# Swapping residues in an antibody against a phage structural protein

The target is a virion structural protein from unclassified Caudoviricetes.

Target sequence: MYFGNFENEQDVISEFGLTNGELDNATILFAWYEYEDYSGSAFVLFERDGKYYEVHGSHCSCYGLSPGSGGDNQWDPEECSVESLKKTTQNSYYLHGVRPAWEKFLASLDEQVKS

Starting antibody Fv, with heavy (HC) and light (LC) chains each numbered sequentially: VH: QVQLPESGPRLVKPSETLSLTCSVSGEYNFDEFNSWTWIRQHPGKGLEWIGNILQNGFTDYSPSLKTRLTISIDTSKNQFYLRLNSATAADTAVYYCARKTFSVDYESGNRTYKAVWGQGTTVTVSS VL: DIVMTQSPLSLPVTPGEPASISCRSSQSLLDRHGRSLLDWYLQKPGQSPQLLIYLASRRISGVPDRFSGSGSGTYFTLKISRVEAEDVGVYYCMQGVQESRTFGQGTKVEIK

Predicted structure:
């Protein structure tokens, strides 16, 4: 599922400046990025080898999620679970514009994992 | 219209810290994307950007003020702050705060971008 | 620093007629996606600034549609299709590229 300025996987690759196969054998499950005026926020959930990973991005300038000099883009996946995502997203401001869509998706994912 | 009153000392001595508070009044929705701006206007001059802060604490500062400037937010009080160390007469200005709010309804596709400004407060740096 | 140059600096207008203000930047204001990081502000007499237009052409909610922004890269225009008496004040363009945000000098719009 893709929201905001992410329409497909290529947009995620482009915005984060991914040039080293960081999404090889990965399936993006949820991706969101809103960039308005000088600032933006991004969130990506992907699955690889039966594990879930979350990525967060935030910026206050036109440099976006990749400052263009290589080696310092904001792609820093952390392994997560449906249970850890429920806890961290309840009190987080990083999903402000997309929170209702995220909550529907997470509930659906939680049911799939339990079945 | 939502008002964003600025408050703080109106007279600051040289070398002291200029400190201002911007208080939110009216509607505030934590599910919206918010950013906060400080701008100033020197006597008889145009506008000068000072800095921005996102609700998550990320900041962006004017390069000319960066070494003296701190912008911070207290979401529990709905306030954000400007601190400018080592004030000089060159910091005499009217200081404005603003909140920019972006929201998207992904079911309807409606997008809104709003900006609300404070009335401004005059700060004089003088002995 | 990116220098923003407005023209004219003073614009006397007649209500009901069109008005146009230009803004030039010393460097391109395009981001990596082809968006122009250019805002337009209005400061009415005795009031705080108001944001009218962002990303060169997008109106802030509640701004009348007689205001339109255009341009890309280094040259931008704010147009008022039919000036009203309430449109008087000083108009500023501002660039939002990188950490260095700068305003133009301002264009004072006043009734003839």
């Amino acid at each position: 599922m893709y929201f905001g300025n992410f329409e497909n996987e290529q947009d995620v690759i482009s915005e984060f400046g991914l040039t080293n196969g960081e999404l090889d054998n990965a399936t993006i499950l949820f991706a969101w990025y809103e960039y308005e005026d000088y600032s933006g926020s991004a969130f990506v959930l992907f699955e690889r080898d039966g594990k879930y990973y979350e990525v967060h991005g935030s910026h206050c300038s036109c440099y976006g999620l990749s400052p263009g000099s290589g080696g310092d883009n904001q792609w820093d996946p952390e392994e997560c679970s449906v249970e850890s995502l429920k806890k961290t997203t309840q009190n987080s401001y990083y999903l402000h514009g997309v929170r209702p869509a995220w909550e529907k998706f997470l509930a659906s994912l939680d049911e799939q994992v339990k079945s | 219209q939502v008002q964003l009153p600025e408050s703080g000392p109106r007279l600051v001595k040289p070398s002291e810290t200029l400190s201002l508070t911007c208080s939110v009044s009216g509607e505030y929705n934590f599910d919206e994307f918010n950013s906060w701006t400080w701008i100033r206007q020197h006597p008889g001059k145009g506008l000068e950007w000072i800095g921005n802060i996102l609700q998550n604490g990320f900041t962006d500062y004017s390069p000319s003020l960066k070494t003296r400037l701190t912008i911070s937010i207290d979401t529990s009080k709905n306030q954000f702050y400007l601190r400018l160390n080592s004030a000089t007469a060159a910091d005499t200005a009217v200081y404005y705060c603003a909140r920019k709010t972006f929201s998207v309804d992904y079911e309807s596709g409606n997008r809104t971008y709003k900006a609300v400004w404070g009335q401004g407060t005059t700060v004089t740096v003088s002995s | 620093d990116i220098v923003m140059t407005q023209s004219p600096l003073s614009l006397p207008v007649t209500p009901g007629e069109p008005a146009s203000i230009s803004c030039r930047s010393s460097q391109s204001l395009l981001d990596r996606h082809g968006r122009s990081l250019l805002d337009w502000y209005l400061q009415k007499p005795g009031q705080s600034p108001q944001l009218l237009i962002y990303l060169a052409s997008r109106r802030i909610s509640g701004v009348p549609d007689r205001f339109s922004g255009s341009g890309s890269g280094t040259y931008f225009t704010l147009k008022i299709s039919r000036v009203e008496a309430e449109d008087v004040g000083v108009y500023y363009c501002m660039q939002g590229v990188q950490e260095s945000r700068t305003f133009g000098q301002g264009t004072k719009v006043e009734i003839k």

Every structure here, and every gain, loss or tie in binding, is computed rather than measured.

## HC F30S + HC Y106K

What's the likely effect of HC F30S + HC Y106K? A predicted loss in binding.

HC F30 rests on target Y93, while HC Y106 lies against target G4, W32, G97 and V98 and hydrogen-bonds to target W32 and E34. Serine and lysine probably cannot replace those broad rings, though the mutant cannot be placed reliably enough to tell.

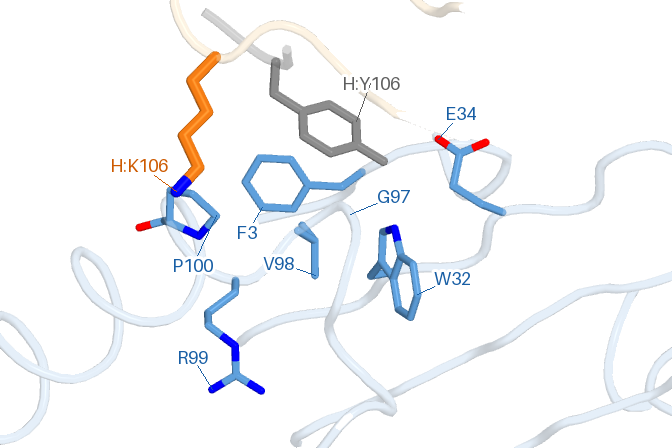
HC Y106K overlaid on the earlier pose near target W32, E34 and V98, with the old side chain gray, the new one orange and target residues blue. Dashes in these pictures mark polar contacts in a single prediction; the discussion ignores those that don't recur across predictions.

## LC L37F + LC D39E

Would LC L37F + LC D39E bind better or worse than the working design, our best so far? Worse, by prediction.

LC L37 touches target C62. LC D39 hydrogen-bonds to target Y38 but sits near the like charge of target D37. The new contacts are uncertain, but both swaps add bulk and glutamate keeps the negative charge, so crowding or repulsion is plausible.

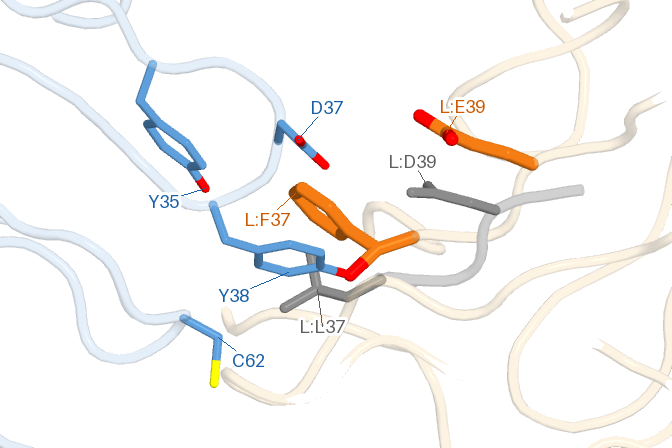
LC L37F and LC D39E beside target D37, Y38 and C62.

## HC Y113P + LC V97S

Should HC Y113P + LC V97S bind worse than the working design? Yes, it is expected to.

HC Y113 leans on target D37 and hydrogen-bonds to it, and LC V97 touches target C62. No trustworthy structure emerges. Proline lacks tyrosine's hydroxyl and constrains the loop, while serine offers less nonpolar surface than valine, and either could matter.

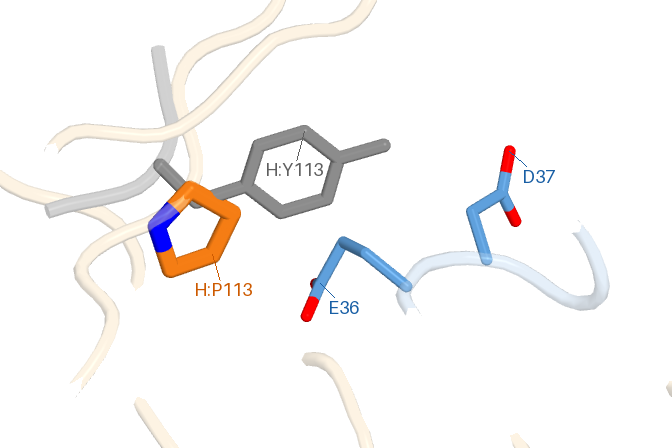
HC Y113P beside target E36 and D37.

## HC T59S + HC Y106R

Is HC T59S + HC Y106R a stronger or weaker binder than the working design? Weaker, as modelled.

HC T59 only grazes target C60, so suspicion falls on losing the well-connected HC Y106. Arginine could in principle pair with target E34, but the mutant's placement is unresolved and neither swap is tested alone.

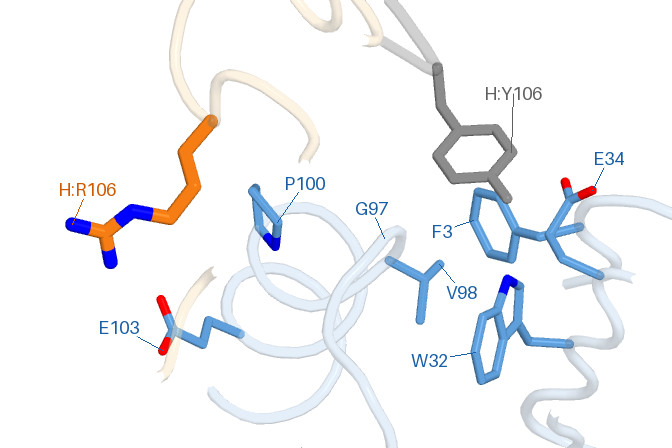
HC Y106R overlaid on the earlier pose near target W32, E34 and V98.

## HC F58W + LC R32N + LC R101S

How does HC F58W + LC R32N + LC R101S compare with the working design? It is predicted to bind more weakly.

HC F58 sits against target C60. LC R32 hydrogen-bonds to the backbone of target S14, and LC R101 to that of target C60 while touching target Y38. Shorter side chains may not reach, and tryptophan may be too big, but there is no dependable structure to check.

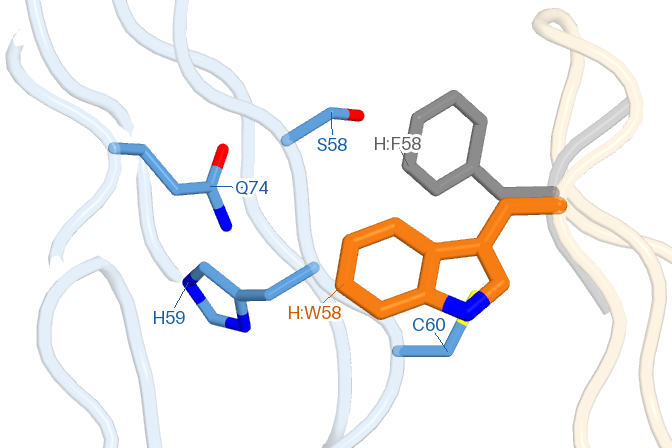
HC F58W overlaid on the earlier pose near target S58, H59 and C60.

## HC D31N + HC D60H

What's the likely effect of HC D31N + HC D60H? No real change in predicted binding, so the starting sequence remains the working design.

HC D31 has a salt bridge to target R99 and a backbone hydrogen bond to target G97; the neutral asparagine instead touches target P100. HC H60 keeps the aspartate's contact with target C60 and adds a hydrogen bond to its backbone. Target D37 switches hydrogen-bond partners from HC Y113 to HC S35, and some packing is lost. The gains and losses may simply cancel.

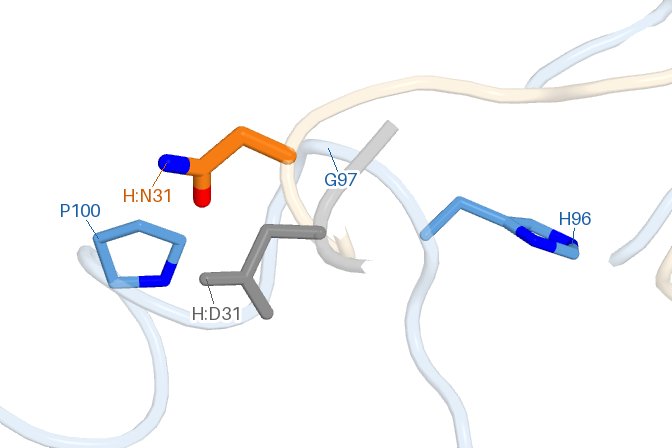
HC D31N near target H96, G97 and P100, with the old binder overlaid on the new pose.

## HC F33V + LC R35Y

Would HC F33V + LC R35Y bind better or worse? Worse; computed binding drops.

HC F33 covers target S39, G40 and S41, small residues that let a flat ring approach the backbone. LC R35 lies along target Y35 and hydrogen-bonds to its backbone. Valine may leave a gap and tyrosine may miss that bond, although the new arrangement is unclear.

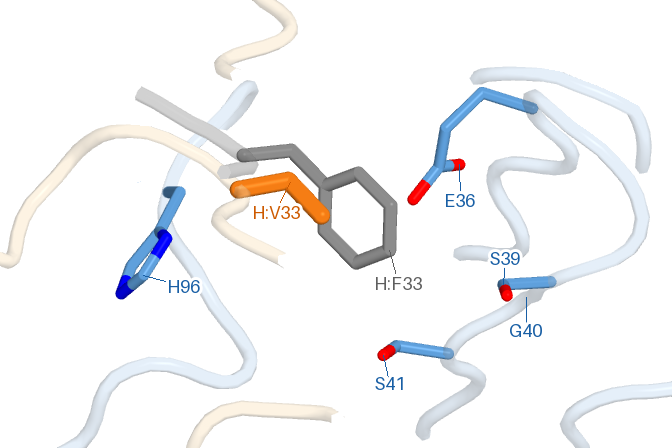
HC F33V beside target S39, G40 and S41.

## LC L37G + LC R101Y

Should LC L37G + LC R101Y bind worse than the working design? No, it is predicted to bind better, and both swaps carry forward.

LC G37 trades leucine's contact with target C62 for a backbone hydrogen bond to target Y38, which the backbone of LC L38 now bonds to as well. LC Y101 preserves arginine's packing against target Y38 and its bond to the backbone of target C60. Glycine may let the loop settle closer, but the credit belongs to the pair.

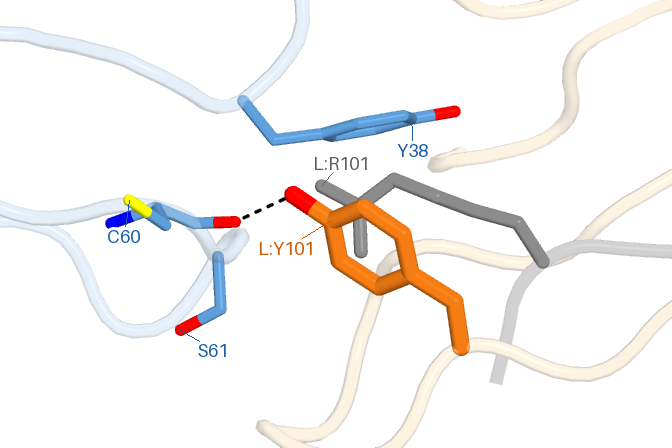
LC R101Y beside target Y38, C60 and S61.

## HC Y106S + LC R35K + LC Y54R

Is HC Y106S + LC R35K + LC Y54R stronger or weaker? Far weaker, the prediction says.

All three original residues both pack and hydrogen-bond: HC Y106 around target W32, E34, G97 and V98, LC R35 at target Y35, and LC Y54 around target E36 and D37. The mutant has no convincing fit. Disturbing these patches together probably costs more than added positive charge can recover near the target's acids.

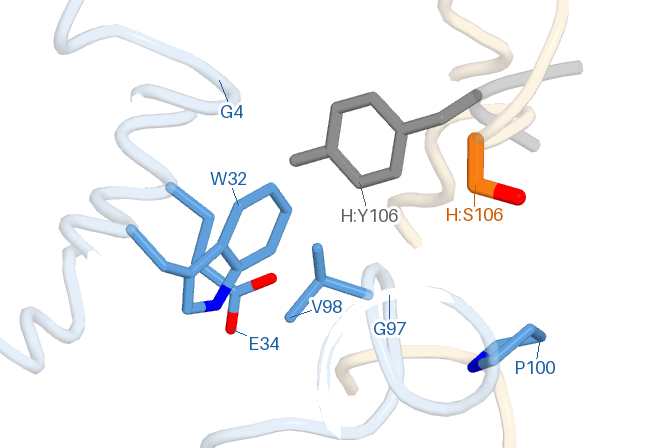
HC Y106S beside target W32, E34, G97 and V98.

## HC Q55I + HC Y106I + LC L38F

How does HC Q55I + HC Y106I + LC L38F compare with the working design? It is expected to bind more weakly.

HC Q55 touches target Y93, and the backbone of LC L38 bonds to target Y38. Isoleucine keeps HC position 106 hydrophobic, so the loss hints that ring shape matters there. With companion swaps and unresolved contacts, that remains a hint.

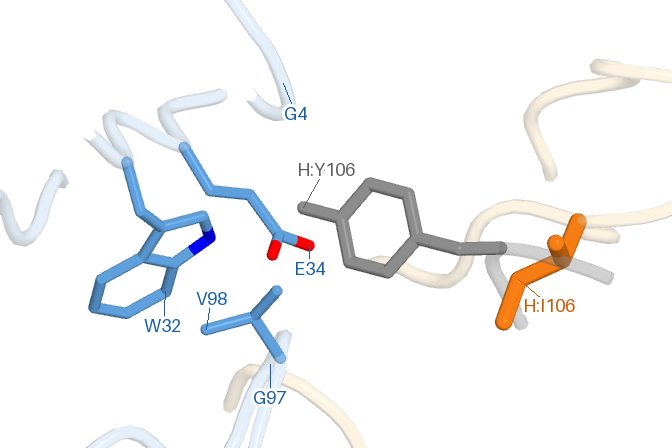
HC Y106I beside target W32, E34, G97 and V98.

## LC R32T + LC L55K

What's the likely effect of LC R32T + LC L55K? A loss in modelled binding.

In the working design, LC R32 forms a salt bridge with target E15 and bonds to its backbone, while LC L55 just brushes target D37 and Y38. Neutral threonine cannot keep that bridge. This is a plausible cause, though where either new side chain lands is unknown.

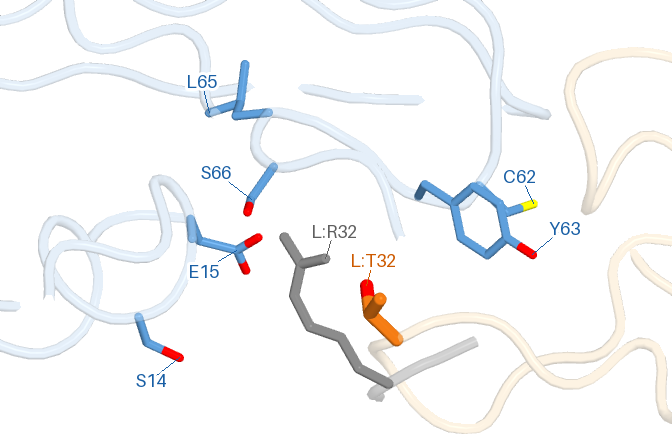
LC R32T near target S14, E15 and Y63.

## HC F30Y + HC F58V

Would HC F30Y + HC F58V bind better or worse? Better; predicted binding improves, and this becomes the working design.

HC position 30 shifts from skimming target H96 to skimming target N91 and Y93. HC V58 gives up most of phenylalanine's contact with target S58, H59 and C60. Those changes alone don't explain the gain.

Neighbours may benefit from the extra room: HC L54 now meets target S58, HC N52 bonds to the backbone of target C60, and HC F33 reaches target Y93.

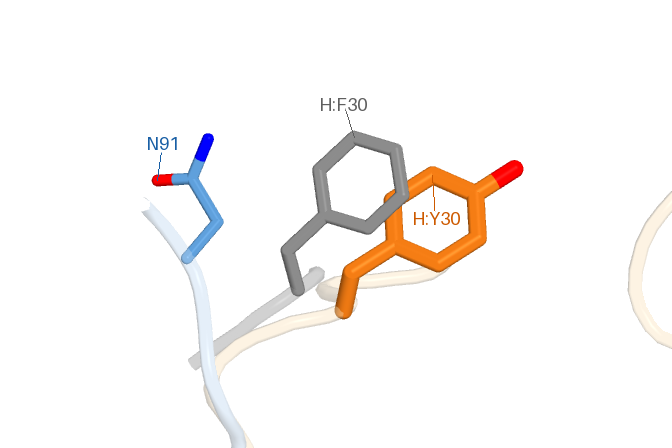
HC F30Y near target N91, with the old binder overlaid on the new pose.

## HC Y30P + HC V104A + LC H33Y

Should HC Y30P + HC V104A + LC H33Y bind worse? No, it is computed to bind better, and all three swaps join the working design.

HC P30 settles against target N91, which tyrosine hardly reached, and nearby HC Y28 gains hydrogen bonds to the backbone of target N91 and Y93. Proline may hold the loop in a helpful shape. LC Y33 keeps histidine's bond to target E15 and contact with target Y35, and its larger ring also reaches target N5.

HC A104 stays peripheral, like the valine before it, while HC Y106 loses touch with target G4 and W32.

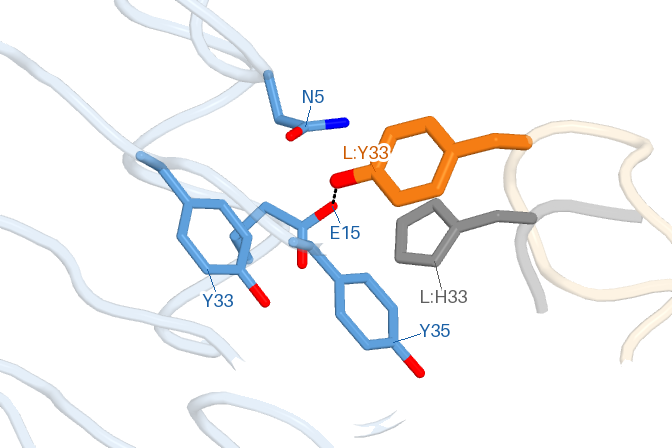
LC H33Y beside target N5, E15 and Y35.

## HC Y28N + HC A104I

Is HC Y28N + HC A104I stronger or weaker than the working design? Weaker, by prediction.

The shorter HC N28 loses tyrosine's bonds to the backbone of target N91 and Y93, and HC P30 slips off target N91. HC I104 gains contact with target E34, and HC Y106 recovers bonds to target W32 and E34, but these apparently don't compensate.

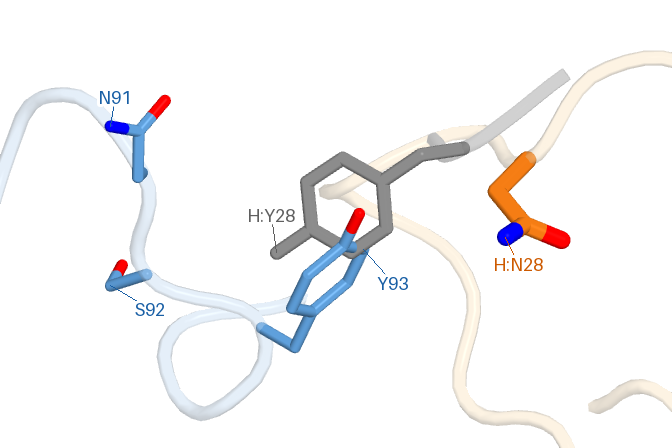
HC Y28N beside target N91, S92 and Y93.

## HC N56T + LC Y101R

How does HC N56T + LC Y101R compare with the working design? It binds more weakly in the prediction, so neither swap stays.

HC N56 hydrogen-bonds to target S58, Y93 and Y94; threonine touches them but bonds only to target S58. LC Y101 by now rests on target C62 and bonds to its backbone, whereas arginine bonds to the backbone of target C60. HC N52 loses its own bond there, and HC F33 leaves target S39 and G40. The thinner polar network and lost packing may both contribute.

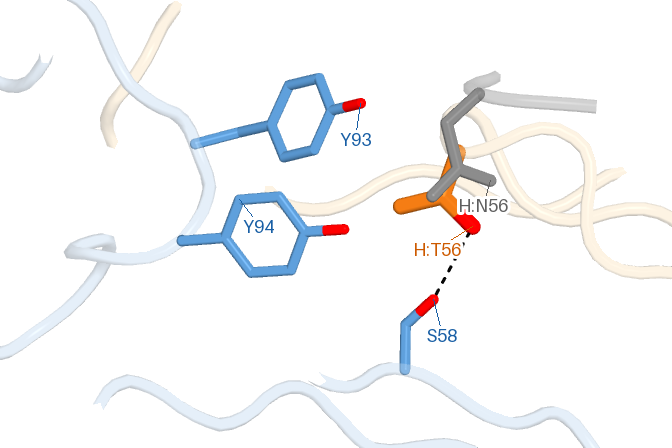
HC N56T beside target S58, Y93 and Y94.

## The resulting design

The best design carries HC F30P + HC F58V + HC V104A + LC H33Y + LC L37G + LC R101Y. It is predicted to bind far better than the start, with moderate confidence in the modelled interface.

Its sequence: VH: QVQLPESGPRLVKPSETLSLTCSVSGEYNPDEFNSWTWIRQHPGKGLEWIGNILQNGVTDYSPSLKTRLTISIDTSKNQFYLRLNSATAADTAVYYCARKTFSADYESGNRTYKAVWGQGTTVTVSS VL: DIVMTQSPLSLPVTPGEPASISCRSSQSLLDRYGRSGLDWYLQKPGQSPQLLIYLASRRISGVPDRFSGSGSGTYFTLKISRVEAEDVGVYYCMQGVQESYTFGQGTKVEIK

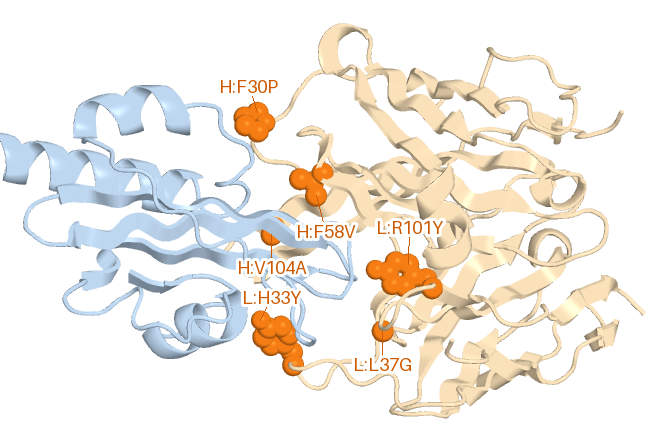
The final complex, with the target pale blue, the binder pale orange and side chains that differ from the start as orange spheres.

## What this target wants

Every mutant combines swaps, so preferences at single positions are inferences.

The predictions favor aromatic rings spread across the interface: HC Y28 at target N91 and Y93, HC F33 over target S39 to S41, HC Y106 at target F3 and V98, HC Y113 at target D37, LC Y33 at target N5 and Y35, and LC Y101 at target C62.

They also favor polar partners for the target's acids, with LC R32 at target E15, HC R111 at target E34, and LC Y54 and LC R58 at target E36. An amide suits HC position 56, while the salt bridge from HC D31 looks negotiable. Compact residues at HC positions 30, 58 and 104 and LC position 37 seem to help, perhaps by letting neighbours engage.

The predictions argue against shrinking the anchoring rings, shortening LC R32, or adding bulk at HC position 58 or LC position 37. Most consistently, they favor keeping HC Y106: every mutant replacing it, whether with a charged, small or aliphatic side chain, is expected to bind worse.